# Designing an antibody Fv against a bacterial DUF433 protein

The target was a bacterial DUF433 domain-containing protein. Its binding site combined an N-terminal loop, the edge of a strand and neighboring helices.

Target sequence: MSFLIATEPIPLEIDADGVVRVGGTRVTLDTIVAAFDEGATAEEIVQQYPSLLLADVYAVIGYYLRRRPEVEAYLRQRQQQASEVRSQNESRFDPRGVRNRLLARRTK

Starting Fv: VH: QVQLVQSGAEVKKPGSSVKVSCKASGYNLVFLLIHWVRQAPGQGLEWIGVILFGSGDTAYNQKFKGRATITADKSTSTAYMELSSLRSEDTAVYYCARGGGLSSPMFARLDVWGQGTLVTVSS VL: QIQLTQSPSSLSASVGDRVTITCSASSSVEYMYWYQQKPGKAPKAWIYKTSTLESGVPSRFSGSGSGTDYTLTISSLQPEDFATYYCQQVQNLVLTFGGGTKVEIK

The predicted pose of the binder on its target:
């Protein structure tokens, strides 16, 4: 069986901590998927993140649409890791004021 | 940090099969790209094949097609390489190694290696 | 499948010497990768994308080349640099390695 990427490379790189980034930039797969799911076009995403190449954003969106269960599984693991870190920090200090402000900004 | 831990050494007879395991820890599995590379005693490195955990997609060195089978078990975070119809020239240390990504420059960047598994094939 | 020929197969050099290892591909490749291996150990990623040093690799190492001809250079050989160095390429999802160059310190 051949890889899906045999004819067209997918611009996804995995760093030492297992975080997936796009096109040799610091922009994460999470960022692209979130923006796309909120209705942003690839062109709008590049305007927000000028380090990205438009072709790379389209390739990542295409990959997401073809491999949705895998990408969503990855994103769930990322969210669980972030929630774990936030919970630990909150238990050491009482940052609820800061966290509540950040969470309120994200409910939109 | 990603770590790759392989199964222990094996002694096998000619004509049998061996299945080497490679367990990944501290790592997201969906984009985990595992290559298999072997090294016969006193010899160089030889690529066997690769698997992407999330999709199960594989690619193989033509030399090993028909004999090598690379699989992944997402529930245990473990990749496997099985080599059948063993011969004495299959005696080697078998390594798993992580590829750096799905992009052209990162696919073959083998940046994390397992400790190796010695497979000895003798009568 | 692309074949990689490393030269020399082995060499001995003194501390402080400049050492150059060559890797010739049977046809043009886009990137070259290099690995260092010490006896009894797994290979270590050393250089990727032809010239980018992996984290922790001393700056006396460099990689260069294009097309079919690539080099790894050690500007001032140190005792800890004795090892075997392998070049590697990828084309059409198939990886091939060079035969290795063993570097021994006199």

Residues are numbered sequentially along each chain, not by an antibody scheme. All structures and binding effects described here were predicted by computation, and none was measured.

## The strand edge and N-terminal loop

Step 1 changed VH glycine 100 to leucine and ranked far worse than the starting design, which remained the current lead. Gly100 had formed a backbone hydrogen bond with target Ile14. The variant could not be placed reliably, perhaps because this close approach left little room for a side chain.

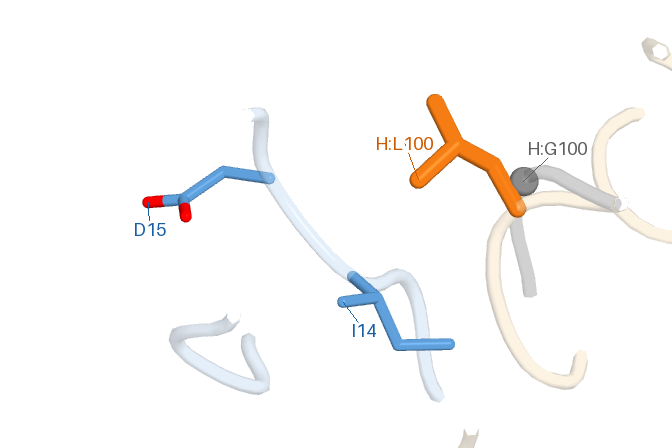
VH glycine 100 to leucine, overlaid on the earlier pose near target Ile14 and Asp15, with the old residue gray, the new orange and the target blue. Here and below, any dashes link polar atoms that lie close in one sampled model; the text goes by what most predictions agree on, which may be fewer bonds.

Step 2 combined VH threonine 58 to serine with VL leucine 93 to glutamate, giving a far poorer predicted binder. Thr58 had only grazed the target, whereas Leu93 had rested against target Phe3, Ile5 and Ala6. A charge plausibly suited that nonpolar patch poorly, although neither substitution was tested alone.

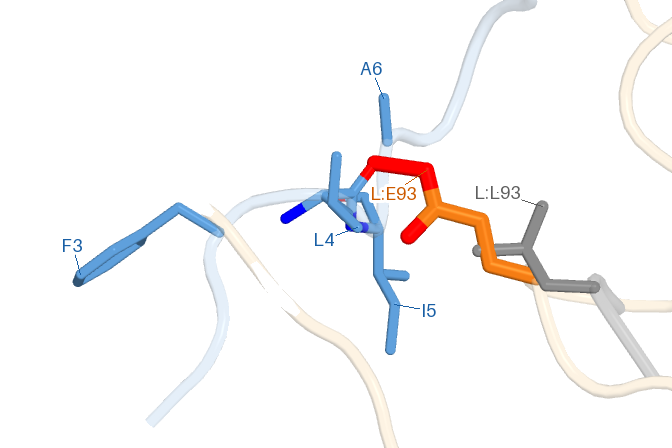
VL leucine 93 to glutamate, with target Phe3, Leu4, Ile5 and Ala6.

In step 3, VH leucine 29 to lysine and VH valine 50 to tyrosine together ranked far worse. VH Leu29 had brushed target Gln77, and Val50 had packed against target Phe3. Tyrosine may have crowded that ring, but no dependable structure emerged to show it.

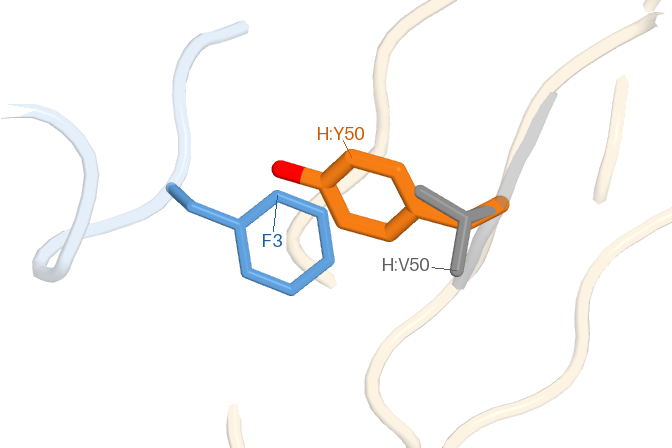
VH valine 50 to tyrosine, overlaid on the earlier pose beside target Phe3.

## The hydrophobic surface from loop to helices

Step 4 paired VH phenylalanine 31 to tyrosine with VH glycine 100 to histidine and was predicted to be very harmful. Phe31 had nestled among target Leu12, Ile14, Val20, Leu29, Tyr63 and Tyr74. Burying a hydroxyl there could have been costly, as could adding bulk at VH position 100.

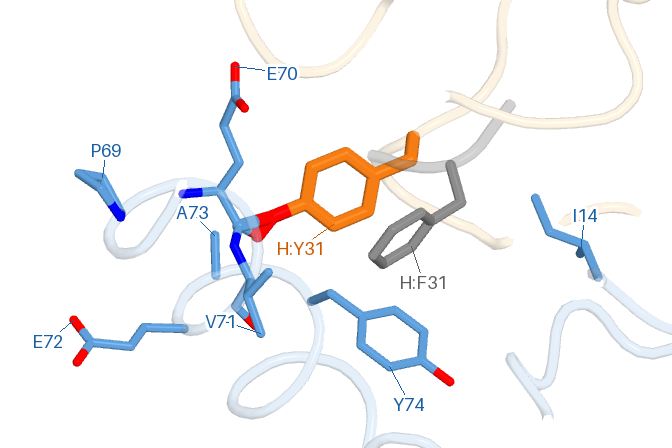
VH phenylalanine 31 to tyrosine, with target Ile14 and Pro69 through Tyr74.

Step 5 changed VH leucine 29 to isoleucine and VH valine 50 to aspartate, and ranked far worse. The first was a mild change at the rim, while the second introduced a charge where valine had met target Phe3. Position 50 may have needed a compact nonpolar residue, though both of its variants also altered VH position 29.

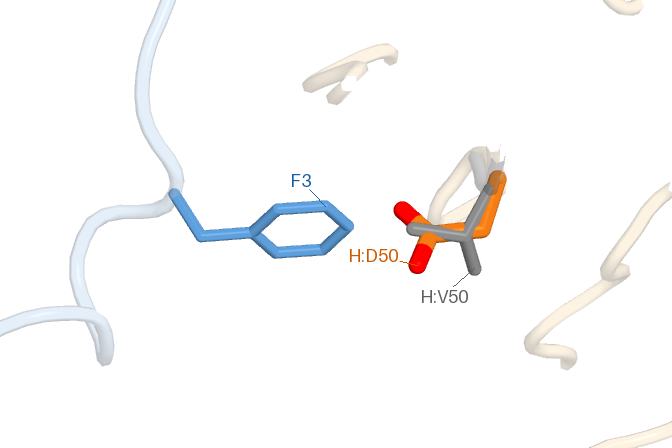
VH valine 50 to aspartate, overlaid on the earlier pose beside target Phe3.

Step 6, VH leucine 102 to valine, produced a far poorer predicted binder. Leu102 had reached target Ile5, Ile10 and Tyr63 while its backbone bonded to target Leu12. The new arrangement was uncertain, but the result suggested that length and shape mattered, since valine is also hydrophobic yet shorter and branched nearer the backbone.

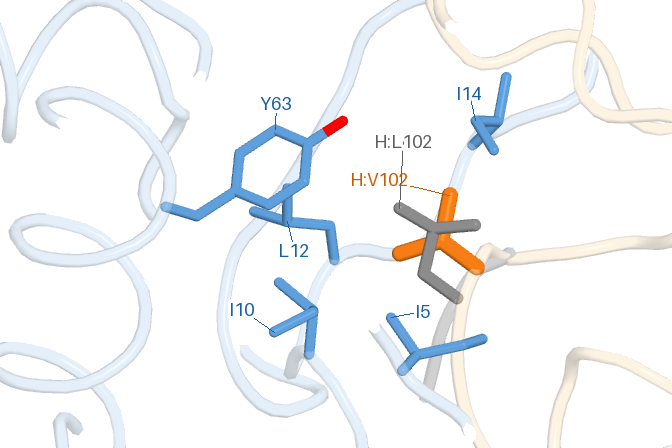
VH leucine 102 to valine, overlaid on the earlier pose among target Ile5, Ile10, Leu12, Ile14 and Tyr63.

In step 7, VH asparagine 28 to glutamate ranked worse. Asn28 had lain against target Tyr74 and hydrogen-bonded to target Gln77. A carboxylate may have been a poor neighbor for the aromatic ring, though the variant's contacts could not be assigned.

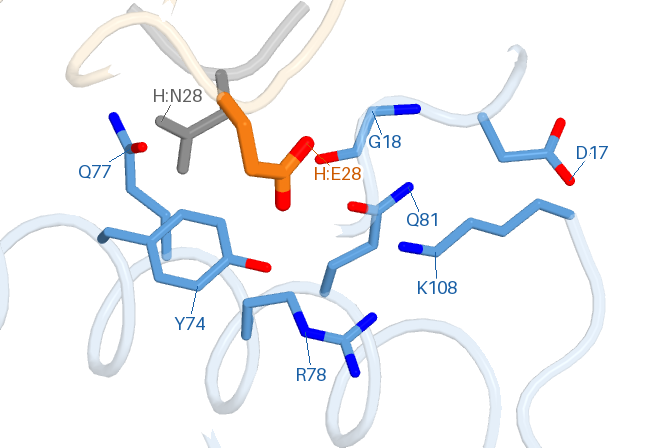
VH asparagine 28 to glutamate, with target residues including Asp17, Tyr74, Gln77 and Arg78.

Step 8 combined VH leucine 102 to asparagine with VL leucine 93 to phenylalanine and was predicted to be very harmful. Both leucines had contacted target Ile5. Added polarity at one position or a rigid ring at the other could have disrupted this packing, and their effects could not be separated.

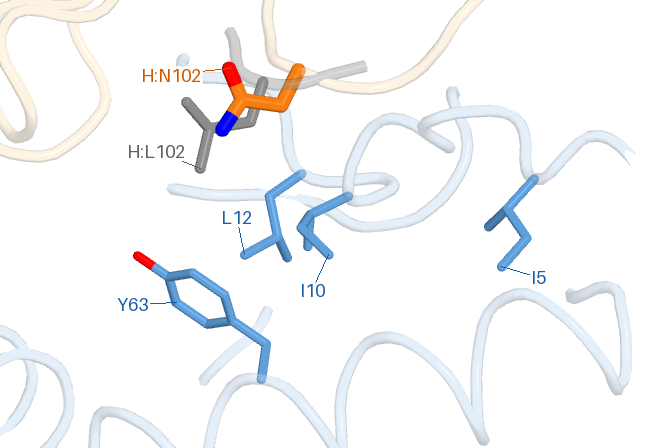
VH leucine 102 to asparagine, with target Ile5, Ile10, Leu12 and Tyr63.

## CDR-H3 and CDR-H2 along the loop and strand

Step 9, VH serine 104 to proline with VL leucine 93 to asparagine, ranked far worse. Ser104 had sat against target Pro9, and proline might have distorted CDR-H3. Asparagine also removed a hydrophobic partner for target Phe3 and Ile5, so either change could have been responsible.

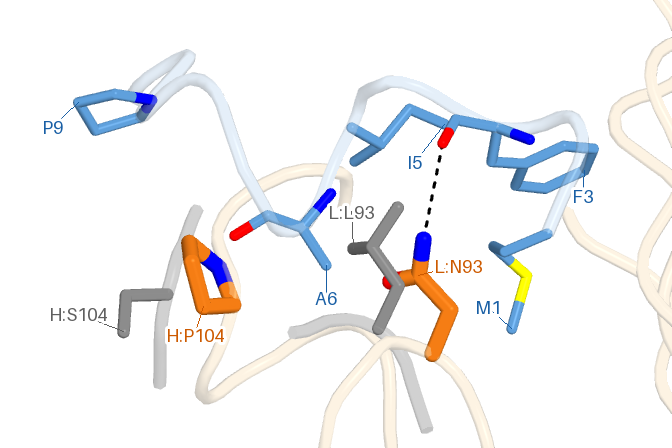
VL leucine 93 to asparagine and VH serine 104 to proline, with target Met1, Phe3, Ile5, Ala6 and Pro9.

Step 10 changed VH arginine 98 to lysine and gave a far poorer predicted binder. Arg98 had hydrogen-bonded to the backbone of target Ile14 and Asp15, whereas the variant had no trustworthy placement. Lysine kept the charge, so the reach and bonding geometry of arginine's guanidinium group probably mattered.

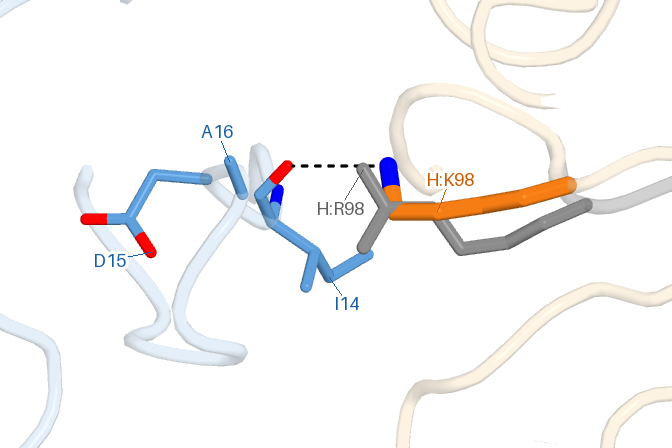
VH arginine 98 to lysine, with target Ile14, Asp15 and Ala16.

In step 11, VH leucine 52 to valine and VH threonine 58 to valine ranked far worse. Leu52 had packed against target Phe3, which Thr58 only skimmed. Shortening the leucine may have loosened that contact, but the paired changes and an uncertain structure left the cause open.

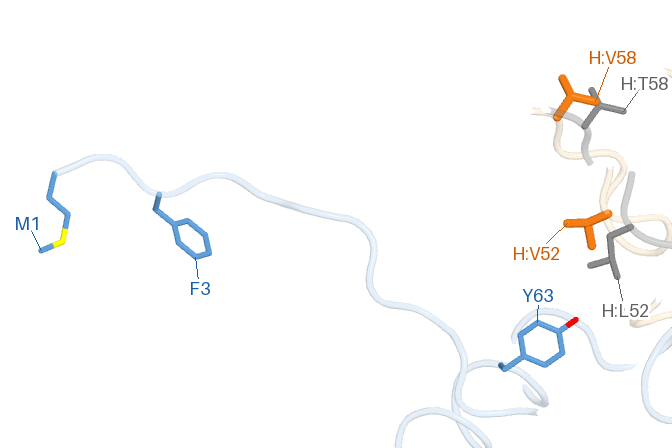
VH leucine 52 to valine and threonine 58 to valine, with target Met1, Phe3 and Tyr63.

## The helical face and adjoining strand

Step 12 combined VH asparagine 28 to tyrosine with VH threonine 58 to methionine and ranked far better, becoming the current lead. Tyr28 gave up asparagine's hydrogen bond to target Gln77 but packed broadly against target Gly18, Tyr74, Gln77, Arg78 and Gln81. A flat ring can cover both an aromatic neighbor and the aliphatic stems of polar side chains.

Met58 made only glancing contact with target Phe3 and Ile5. Nearby, VH Leu33, Leu52 and Asp57 lost their packing against Phe3, and Asp57 gained contact with Ile5. Tyr28 seemed the likelier source of the gain, but no variant isolated it, and both substitutions were carried forward.

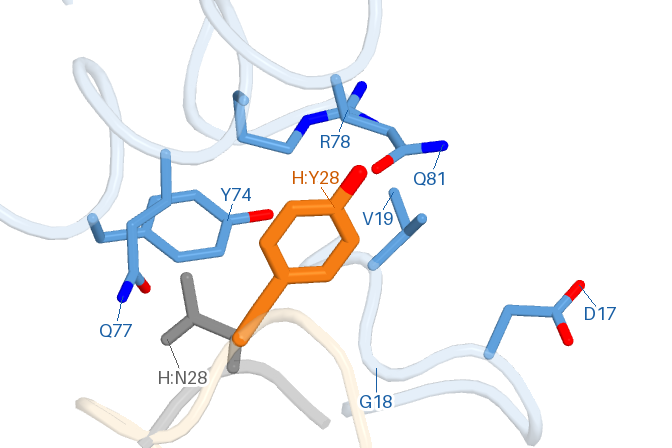
VH asparagine 28 to tyrosine, with target residues including Gly18, Tyr74, Gln77, Arg78 and Gln81.

Step 13, VH glycine 100 to asparagine, ranked far worse than the current lead and was dropped. Asn100 kept the backbone bond to target Ile14 and added a hydrogen bond to that residue's backbone. VH Ser103 also gained contacts, but VH Phe31 lost its packing against target Leu12, and VH Leu102 lost a backbone bond to target Ile10. As with leucine and histidine, a side chain here may have disturbed the surrounding fit.

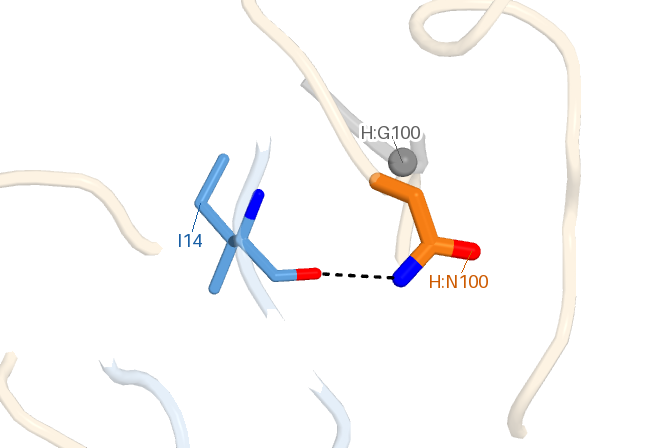
VH glycine 100 to asparagine, beside target Ile14.

## The margins of the site

Step 14 changed VH tyrosine 27 to threonine and was predicted to be helpful, so this variant became the current lead. Tyr27 had by then been resting against target Gln81, whereas Thr27 only brushed target Asp17 and Gly18. However, the backbones of VH Gln1 and Val2 gained hydrogen bonds to target Asp17 and Ala16, respectively, and VH Asp57 regained its packing against target Phe3. The smaller residue may have let the VH N-terminus settle closer.

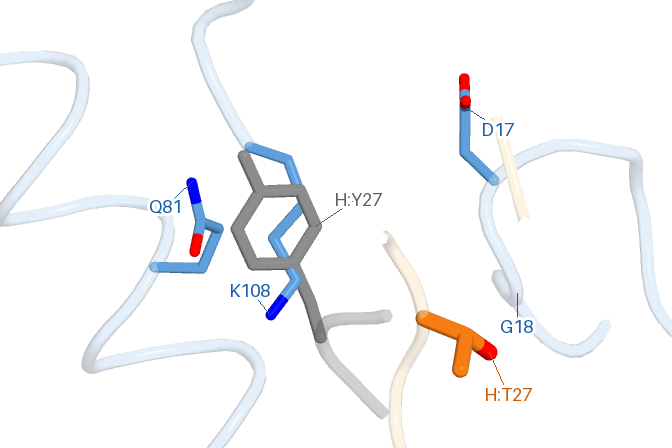
VH tyrosine 27 to threonine, with target Asp17, Gly18, Gln81 and Lys108.

In step 15, VH methionine 106 to lysine gave a far poorer predicted binder and was not kept. Met106 had lain against target Glu13. Although lysine offered a complementary charge, no reliable complex was predicted. Stripping water from that charge may have cost more than a salt bridge could repay.

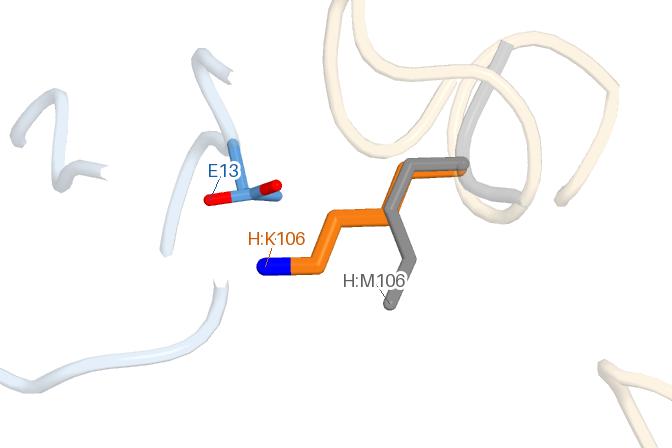
VH methionine 106 to lysine, overlaid on the earlier pose beside target Glu13.

Step 16, VH methionine 58 to leucine, was predicted to be harmless, ranking about the same, and the current lead kept methionine. Leu58 formed a backbone hydrogen bond with target Phe3, which Met58 had scarcely touched. The contacts did not explain why this brought no gain.

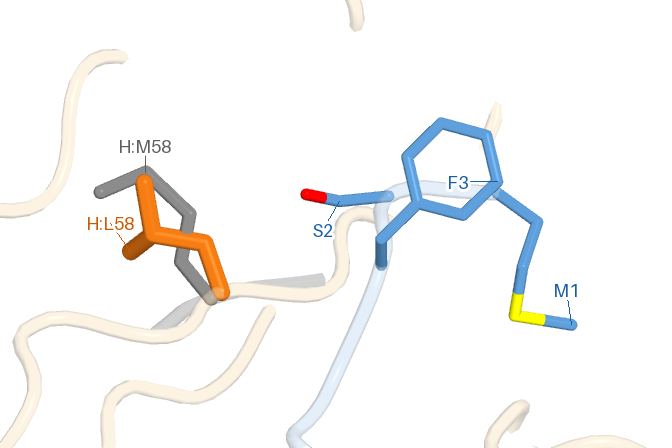
VH methionine 58 to leucine, with target Met1, Ser2 and Phe3.

## The interface as a whole

The best design came from step 14 and ranked far better than the start, with a confidently predicted interface. Its substitutions were all in VH: tyrosine 27 to threonine, asparagine 28 to tyrosine and threonine 58 to methionine.

Final Fv: VH: QVQLVQSGAEVKKPGSSVKVSCKASGTYLVFLLIHWVRQAPGQGLEWIGVILFGSGDMAYNQKFKGRATITADKSTSTAYMELSSLRSEDTAVYYCARGGGLSSPMFARLDVWGQGTLVTVSS VL: QIQLTQSPSSLSASVGDRVTITCSASSSVEYMYWYQQKPGKAPKAWIYKTSTLESGVPSRFSGSGSGTDYTLTISSLQPEDFATYYCQQVQNLVLTFGGGTKVEIK

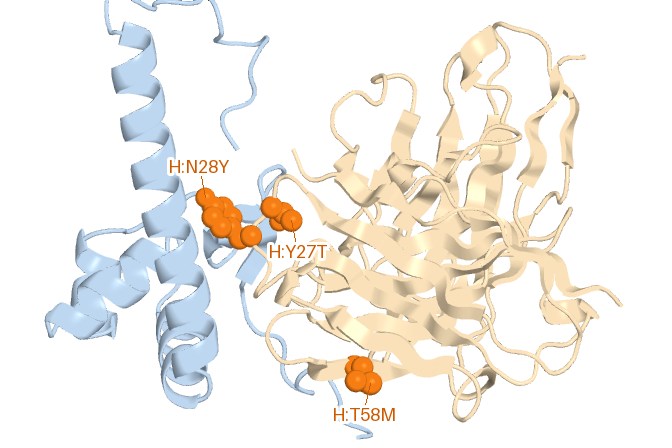
The final complex, with the target pale blue, the binder pale orange and side chains that differ from the start as orange spheres.

Along the target's strand, the predictions favored backbone pairing by CDR-H3, with glycine at VH 100, arginine at VH 98, leucine at VH 102 and methionine rather than lysine at VH 106. Against the helices, they favored designs with aromatic VH Tyr28 and Phe31 and a smaller residue at VH 27. At the N-terminal loop, they favored keeping nonpolar VH Val50, VH Leu52 and VL Leu93, while VH 58 accepted methionine or leucine. The evidence for Tyr28, Phe31, Val50, Leu52 and Leu93 came only from paired substitutions.

The predictions argued against adding a side chain at VH 100, putting charged or polar groups into hydrophobic contacts, and assuming that conservative substitutions at VH 98 or 102 would be harmless.